An aspartate sits on one helix of this target, a negative charge among greasy valine, leucine and isoleucine neighbours. The protein is a bacterial metal-sensing transcriptional repressor, and the design facing it is a 93-residue minibinder.

The target sequence: MRGYYEDKDEVLSRLRRIEGQTRGLQRMVENDEYCIDILTQITAASNALKKVAVSLLDDHIRHCVVEQTEKDKDMVREATAAIGRLIKA

The starting binder: STELEKNADAIIEAYEADPALKPVAKSIKEVKDASLGTPKGIMVVFLDGLFGIVLAPDKLKALKLVENFAKSVEDKEVRELLLEQAEEIRKAI

Folding the sequences together gives this model.
């Protein structure tokens, strides 16, 4: 396993859809669309990225062996720090 | 252990009520059913609970549920680790 929930092709497919969302945002700006509509789509893209991040971390954690070693505790601390960064993002 | 399961169920129920959190709730339920009696299962449920906070509209409510789960962990070393991490998340909110 590559340390994330979905295989590589599925993760890339989701990221390509998000890339399409950002190209859509470029067109909205170019066409002078209403700014609140643009902000709504920005929020949707941000949430989609957060879902990908959660999926990747969840898969990684599920493949770790938790035996109450220092490595396992360090993994929990590292995952928590990553989650905190996503919350602040 | 009965208290631990009750608190895991509280997280699952709250997350199932939100369409954005349903996949997280499903993940937690699978781990609870398979391995909650182990440190691995406990740590995975806790981290999945924290993942839900990223997406939750009411982050402090979600954190409280995850803290209640952590407080009910019988193993002192695991409990203290998880409560320490929950405090780090509280600072991020």

Nothing here is measured: every structure and every effect on binding is a prediction. The binder meets the target mainly through its third and fifth helices. Each candidate carries a few binder mutations and is compared with the baseline, the best design so far.

The first candidate changes isoleucine 28 to leucine, valine 54 to glycine and isoleucine 93 to threonine. The binder's Val54 rests on target Lys50 and Leu86, Ile93 grazes target Ile87, and Ile28 has no lasting contact. The mutations compromise predicted affinity. No reliable bound arrangement emerges, perhaps because glycine removes packing and loosens the third helix.

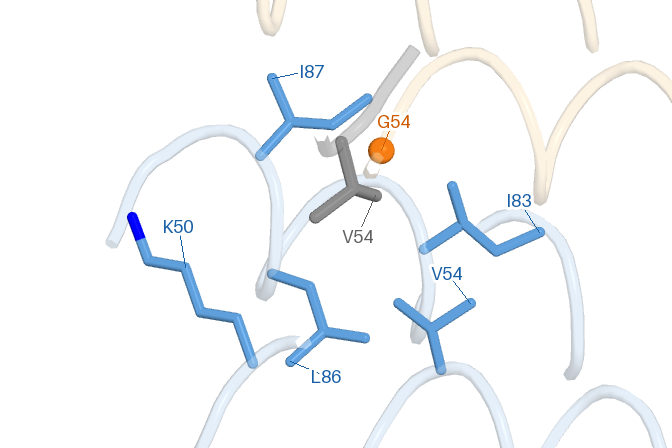
Valine 54 to glycine, with the old side chain gray, the new residue orange and target residues, including Lys50 and Leu86, blue. Throughout, dashed lines are the polar contacts of just the one model drawn; the text goes by what most predictions agree on, which may be fewer bonds.

Next come lysine 40 to leucine and isoleucine 93 to phenylalanine. Lys40 brushes target Arg62, Cys64 and Val66, as Ile93 does target Ile87. With this pair, predicted binding suffers. The binder's placement becomes uncertain, which such faint original contacts do not explain.

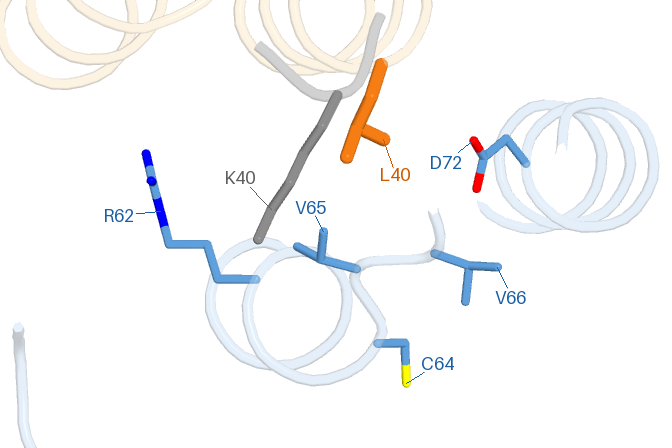
Lysine 40 to leucine, near target Arg62, Cys64 and Val66.

Valine 31 to asparagine, away from the interface, comes with phenylalanine 51 to tryptophan and leucine 55 to glutamine. Phe51 covers target Val54, Leu57, Asp58, Ile61 and Ile83, while Leu55 meets target Lys50. This candidate is expected to bind much like the baseline. Trp51 trades target Asp58 and Ile61 for Leu86, and Gln55 only skims target Val54. One aromatic ring may simply stand in for another.

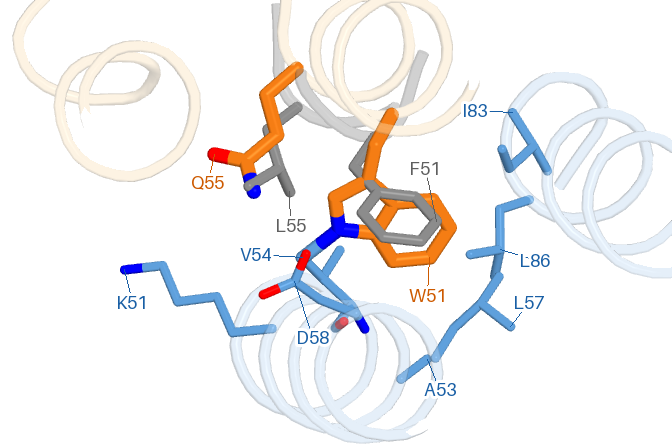
Phenylalanine 51 to tryptophan and leucine 55 to glutamine, with target Val54, Leu57, Ile83 and Leu86.

On the fifth helix, leucine 82 to phenylalanine and glutamate 88 to serine alter residues that just reach target Val76 and Thr80, respectively. The mutations leave predicted affinity about the same. Binder Leu50 loses target Thr80, but both new side chains stay peripheral, probably why little changes.

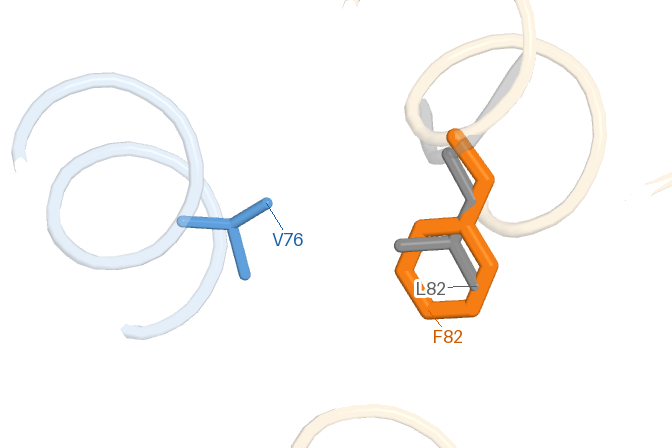
Leucine 82 to phenylalanine, beside target Val76.

Leucine 50 to tyrosine and valine 54 to tyrosine enlarge two contact residues, the first lying against target Thr80 and Ile83, the second against target Lys50 and Leu86. Here modelled binding weakens. There is no dependable complex to inspect, but two bulky rings may crowd the helices apart.

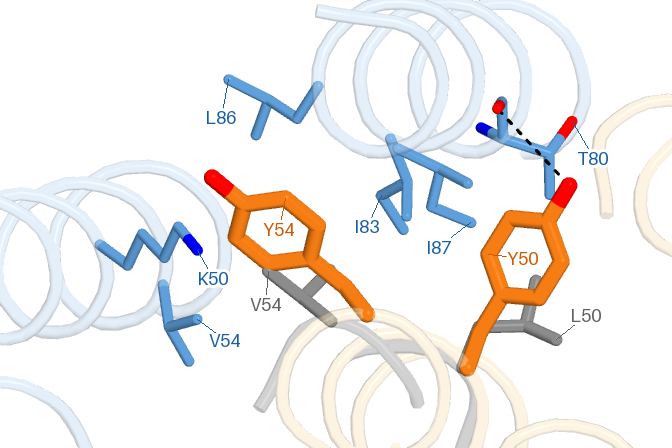
Leucine 50 to tyrosine and valine 54 to tyrosine, with target Lys50, Thr80, Ile83 and Leu86.

Another candidate pairs lysine 40 to glycine, at the rim, with isoleucine 89 to lysine. Ile89 nestles among target Thr80, Ile83 and Ile87. This binder is predicted to hold the target more loosely. Its position is unresolved, and burying a charge between isoleucines is a plausible cause.

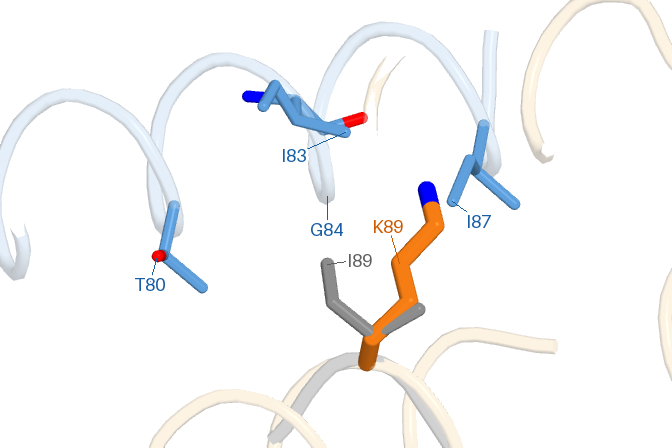
Isoleucine 89 to lysine, overlaid on the baseline pose near target Thr80, Ile83 and Ile87.

Leucine 50 to valine and leucine 55 to isoleucine keep both sites hydrophobic. The original leucines touch target Thr80 and Ile83, and target Lys50, respectively. The mutations severely compromise predicted affinity. No convincing docking remains. Both replacements branch close to the backbone, which may spoil the fit and suits a helix less well than leucine does.

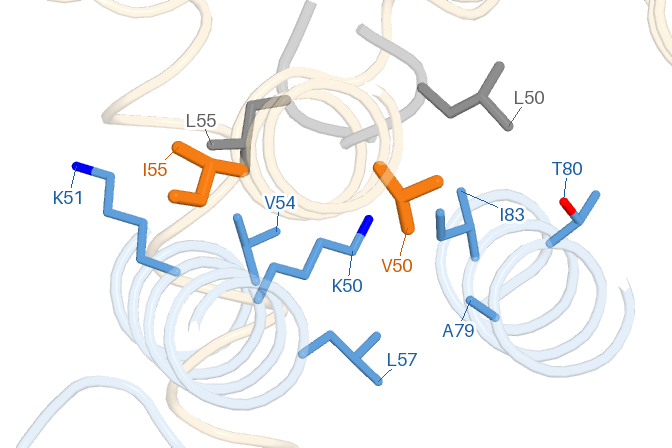
Leucine 50 to valine and leucine 55 to isoleucine, overlaid on the baseline pose near target Lys50, Thr80 and Ile83.

Valine 44 to glutamine is tried with phenylalanine 51 to leucine. Both old residues touch target Ile61, and Phe51 also spans the patch around target Leu57. Computed binding improves greatly, and this becomes the baseline. Gln44 still meets target Ile61, Leu51 keeps target Val54, Leu57, Asp58 and Ile83, and binder Ala92 gains target Ile87. The smaller leucine may let the helices settle together, though neither mutation is tested alone.

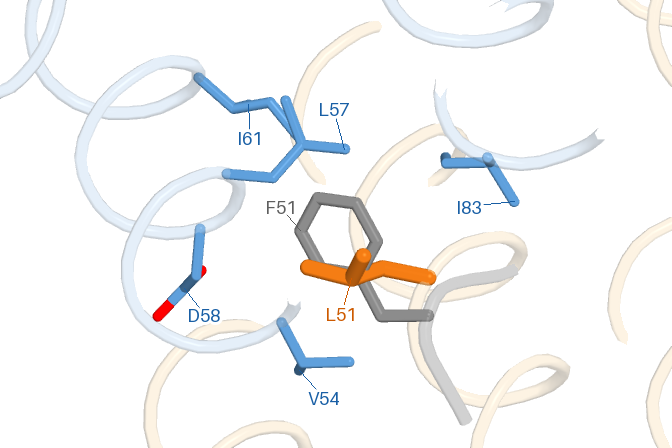
Phenylalanine 51 to leucine, among target Val54, Leu57, Asp58, Ile61 and Ile83.

Leucine 55 to tyrosine and isoleucine 89 to glutamine follow. Leu55 now lies along target Lys50, Lys51 and Val54, and Ile89 still meets target Thr80, Ile83 and Ile87. The candidate is expected to bind far more loosely. That is despite new hydrogen bonds to the target backbone, including Tyr55 to target Lys51 and Gln89 to target Thr80 and Gly84. Gln89 loses target Ile83, suggesting that polar bonds are poor compensation for hydrophobic packing here.

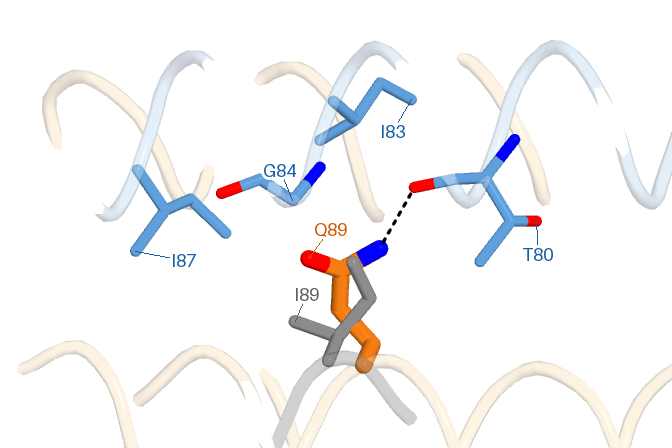
Isoleucine 89 to glutamine, with target Thr80, Ile83, Gly84 and Ile87.

The next set is methionine 43 to leucine, aspartate 48 to phenylalanine and alanine 92 to asparagine. Met43 touches target Asp72 and Val76, Asp48 sits near the like-charged target Asp58, and Ala92 meets target Gly84, Ile87 and Lys88. The mutations boost predicted affinity, and all three join the baseline. Phe48 lies across target Asp58, Ile61 and Arg62, Leu43 adds target Val65, and Asn92 keeps alanine's partners. Binder Gln44 also hydrogen-bonds to the backbone of target Ile61 and Arg62. Replacing charge repulsion with packing probably contributes.

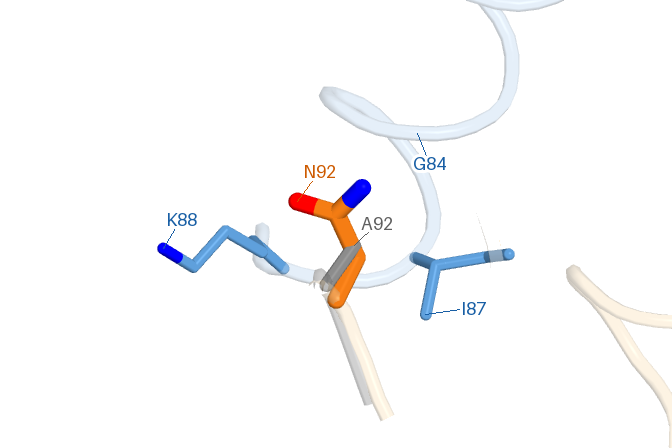
Alanine 92 to asparagine, beside target Gly84, Ile87 and Lys88.

Valine 24 to tyrosine accompanies leucine 47 to isoleucine. Val24 grazes target Val54 and Asp58, while Leu47 sits between target Ile61, Val76 and Ala79. With these two, predicted binding suffers badly. Tyr24 now rests on target Val54 and Ile47 keeps the same neighbours, but binder Leu43 loses target Asp72 and Gln44 loses its bond to target Arg62. Altered branching or added bulk may shift the third helix.

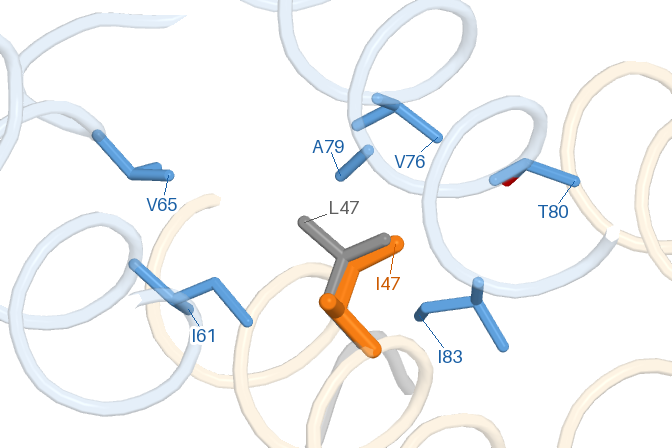
Leucine 47 to isoleucine, among target Ile61, Val76 and Ala79.

Leucine 51 to glycine, lysine 59 to phenylalanine and glutamine 85 to tyrosine arrive together. Leu51 fills the patch around target Leu57, Lys59 skims target Ile87, and Gln85 meets target Arg77 and Thr80. This version is modelled as binding much more weakly. Phe59 settles against target Ile87 and Tyr85 adds target Val76, but Gly51 hardly reaches anything. The hollow it leaves likely outweighs those additions.

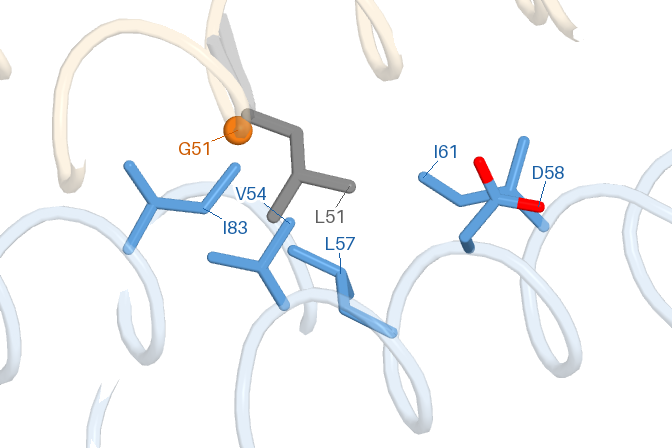
Leucine 51 to glycine, facing target Val54, Leu57 and Ile83.

Another trio is leucine 43 to proline, leucine 81 to threonine and asparagine 92 to aspartate. Leu43 touches target Val65, Asp72 and Val76, Leu81 target Lys73 and Val76, and Asn92 target Gly84, Ile87 and Lys88. The mutations essentially spare predicted affinity. Pro43 and Thr81 keep only glancing contact, while Asp92 forms a salt bridge with target Lys88. Either the bridge compensates or the lost packing matters little.

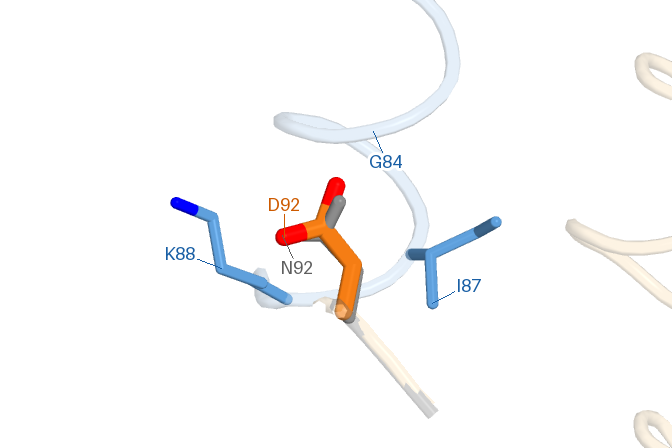
Asparagine 92 to aspartate, beside target Gly84, Ile87 and Lys88.

Glutamate 30 to glutamine is paired with isoleucine 89 to tyrosine. Glu30 just reaches target Arg62, and Ile89 occupies its niche by target Thr80, Ile83 and Ile87. Here computed binding falls sharply. Gln30 stays marginal, Tyr89 loses target Thr80, and binder Asn92 loses target Ile87. The ring may be too large for the niche.

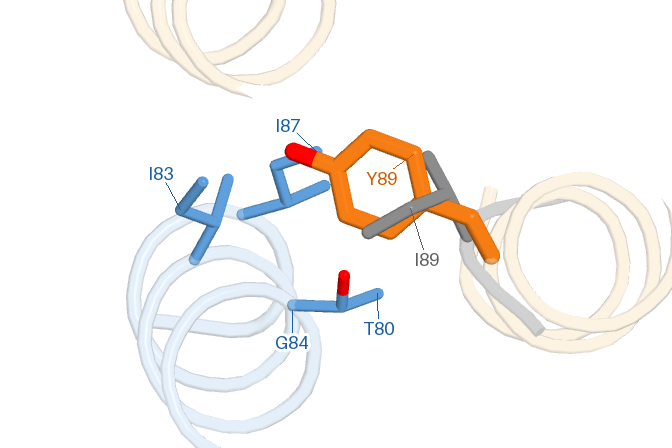
Isoleucine 89 to tyrosine, with target Thr80, Ile83 and Ile87.

Leucine 43 to arginine, phenylalanine 48 to leucine and asparagine 92 to alanine revisit the contacts around target Asp72, Asp58 and Lys88, respectively. The candidate is predicted to bind about as well as the baseline. Arg43 gives up target Val65 but forms a salt bridge with target Asp72, Leu48 retains target Asp58 and Ile61, and Ala92 keeps its neighbours. Position 48 apparently does not need an aromatic ring.

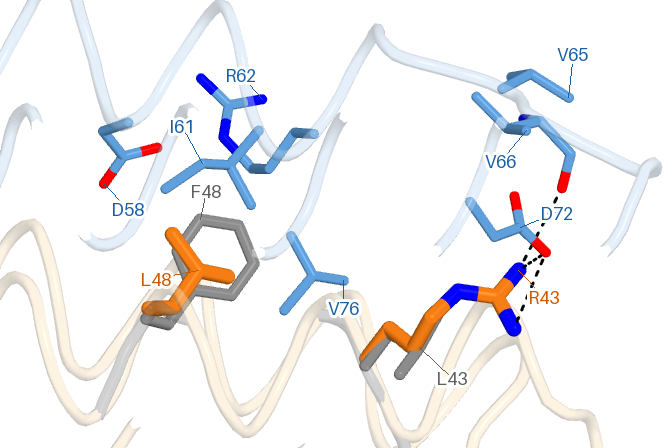
Leucine 43 to arginine and phenylalanine 48 to leucine, with target Asp58, Ile61, Asp72 and Val76.

Glutamine 44 to alanine comes with asparagine 92 to alanine. Gln44 bonds to the backbone of target Ile61 and Arg62 and leans on target Ile61 and Val65, while Asn92 meets target Gly84, Ile87 and Lys88. The mutations leave predicted affinity roughly intact. Ala92 preserves its contacts, but Ala44 merely brushes target Val65, so glutamine's hydrogen bonds seem dispensable.

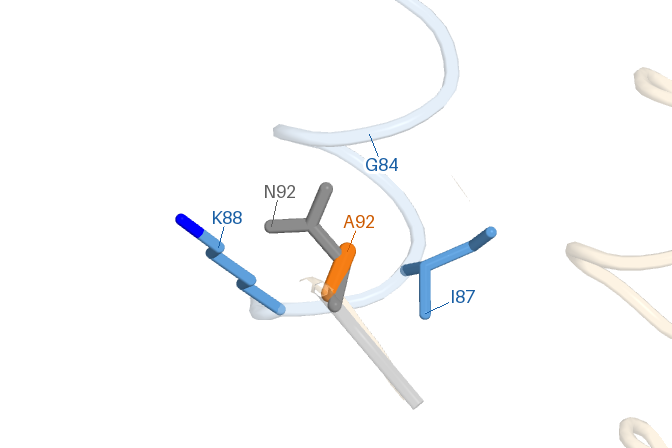
Asparagine 92 to alanine, beside target Gly84, Ile87 and Lys88.

Glutamine 44 to tyrosine, leucine 47 to isoleucine and leucine 51 to tryptophan alter one face of the third helix. The old residues together cover a target strip including Leu57, Ile61, Val76 and Ile83. With this combination, modelled binding suffers heavily. The binder has no trustworthy placement. Tryptophan at 51 is tolerated in an earlier setting, so the cause may be combined bulk, the loss of leucine's fit there, or Ile47.

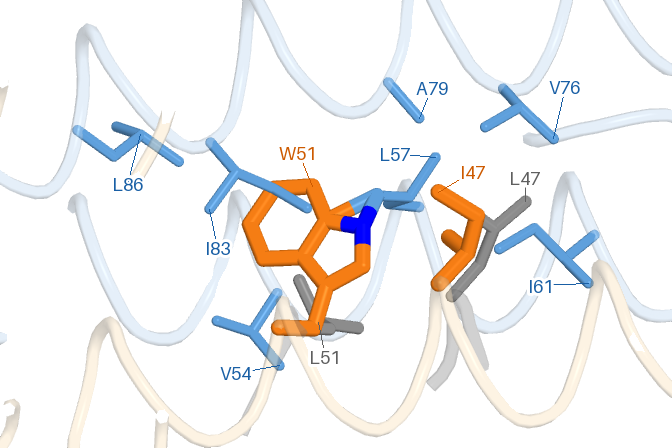
Leucine 51 to tryptophan and leucine 47 to isoleucine, with target Leu57, Ile61, Val76 and Ile83.

The best design overall carries valine 44 to glutamine and phenylalanine 51 to leucine, followed by methionine 43 to leucine, aspartate 48 to phenylalanine and alanine 92 to asparagine. It is predicted to bind far better than the start, with a confidently modelled interface.

Its sequence: STELEKNADAIIEAYEADPALKPVAKSIKEVKDASLGTPKGILQVFLFGLLGIVLAPDKLKALKLVENFAKSVEDKEVRELLLEQAEEIRKNI

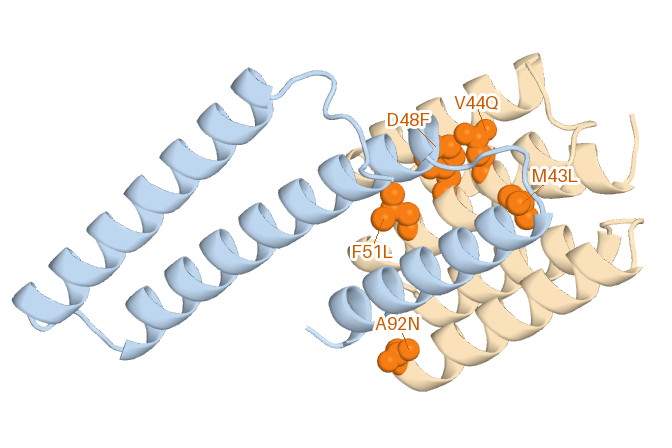
The whole final complex, with the target pale blue, the binder pale orange and side chains that differ from the start as orange spheres.

Against this target, the predictions favor medium-sized hydrophobic side chains at the centre of the interface: the binder's Leu47, Leu50, Leu51 and Val54 on the third helix and Ile89 on the fifth. Together they cover target Leu57, Ile61, Val76, Ile83, Leu86 and Ile87. Opposite target Asp58, the preference at binder position 48 is phenylalanine or leucine over a second negative charge. Binder positions 43 and 92 accept varied chemistry, and 44 accepts glutamine or alanine.

Because the mutations come in groups, each single-position lesson is an inference. Still, the predictions argue against glycine at binder positions 51 or 54, tyrosine at 50 or 54, branching near the backbone at 47 or 50, and a charged, polar or bulky residue at 89. They favor keeping that central packing snug over trading it for extra hydrogen bonds or contacts at the rim.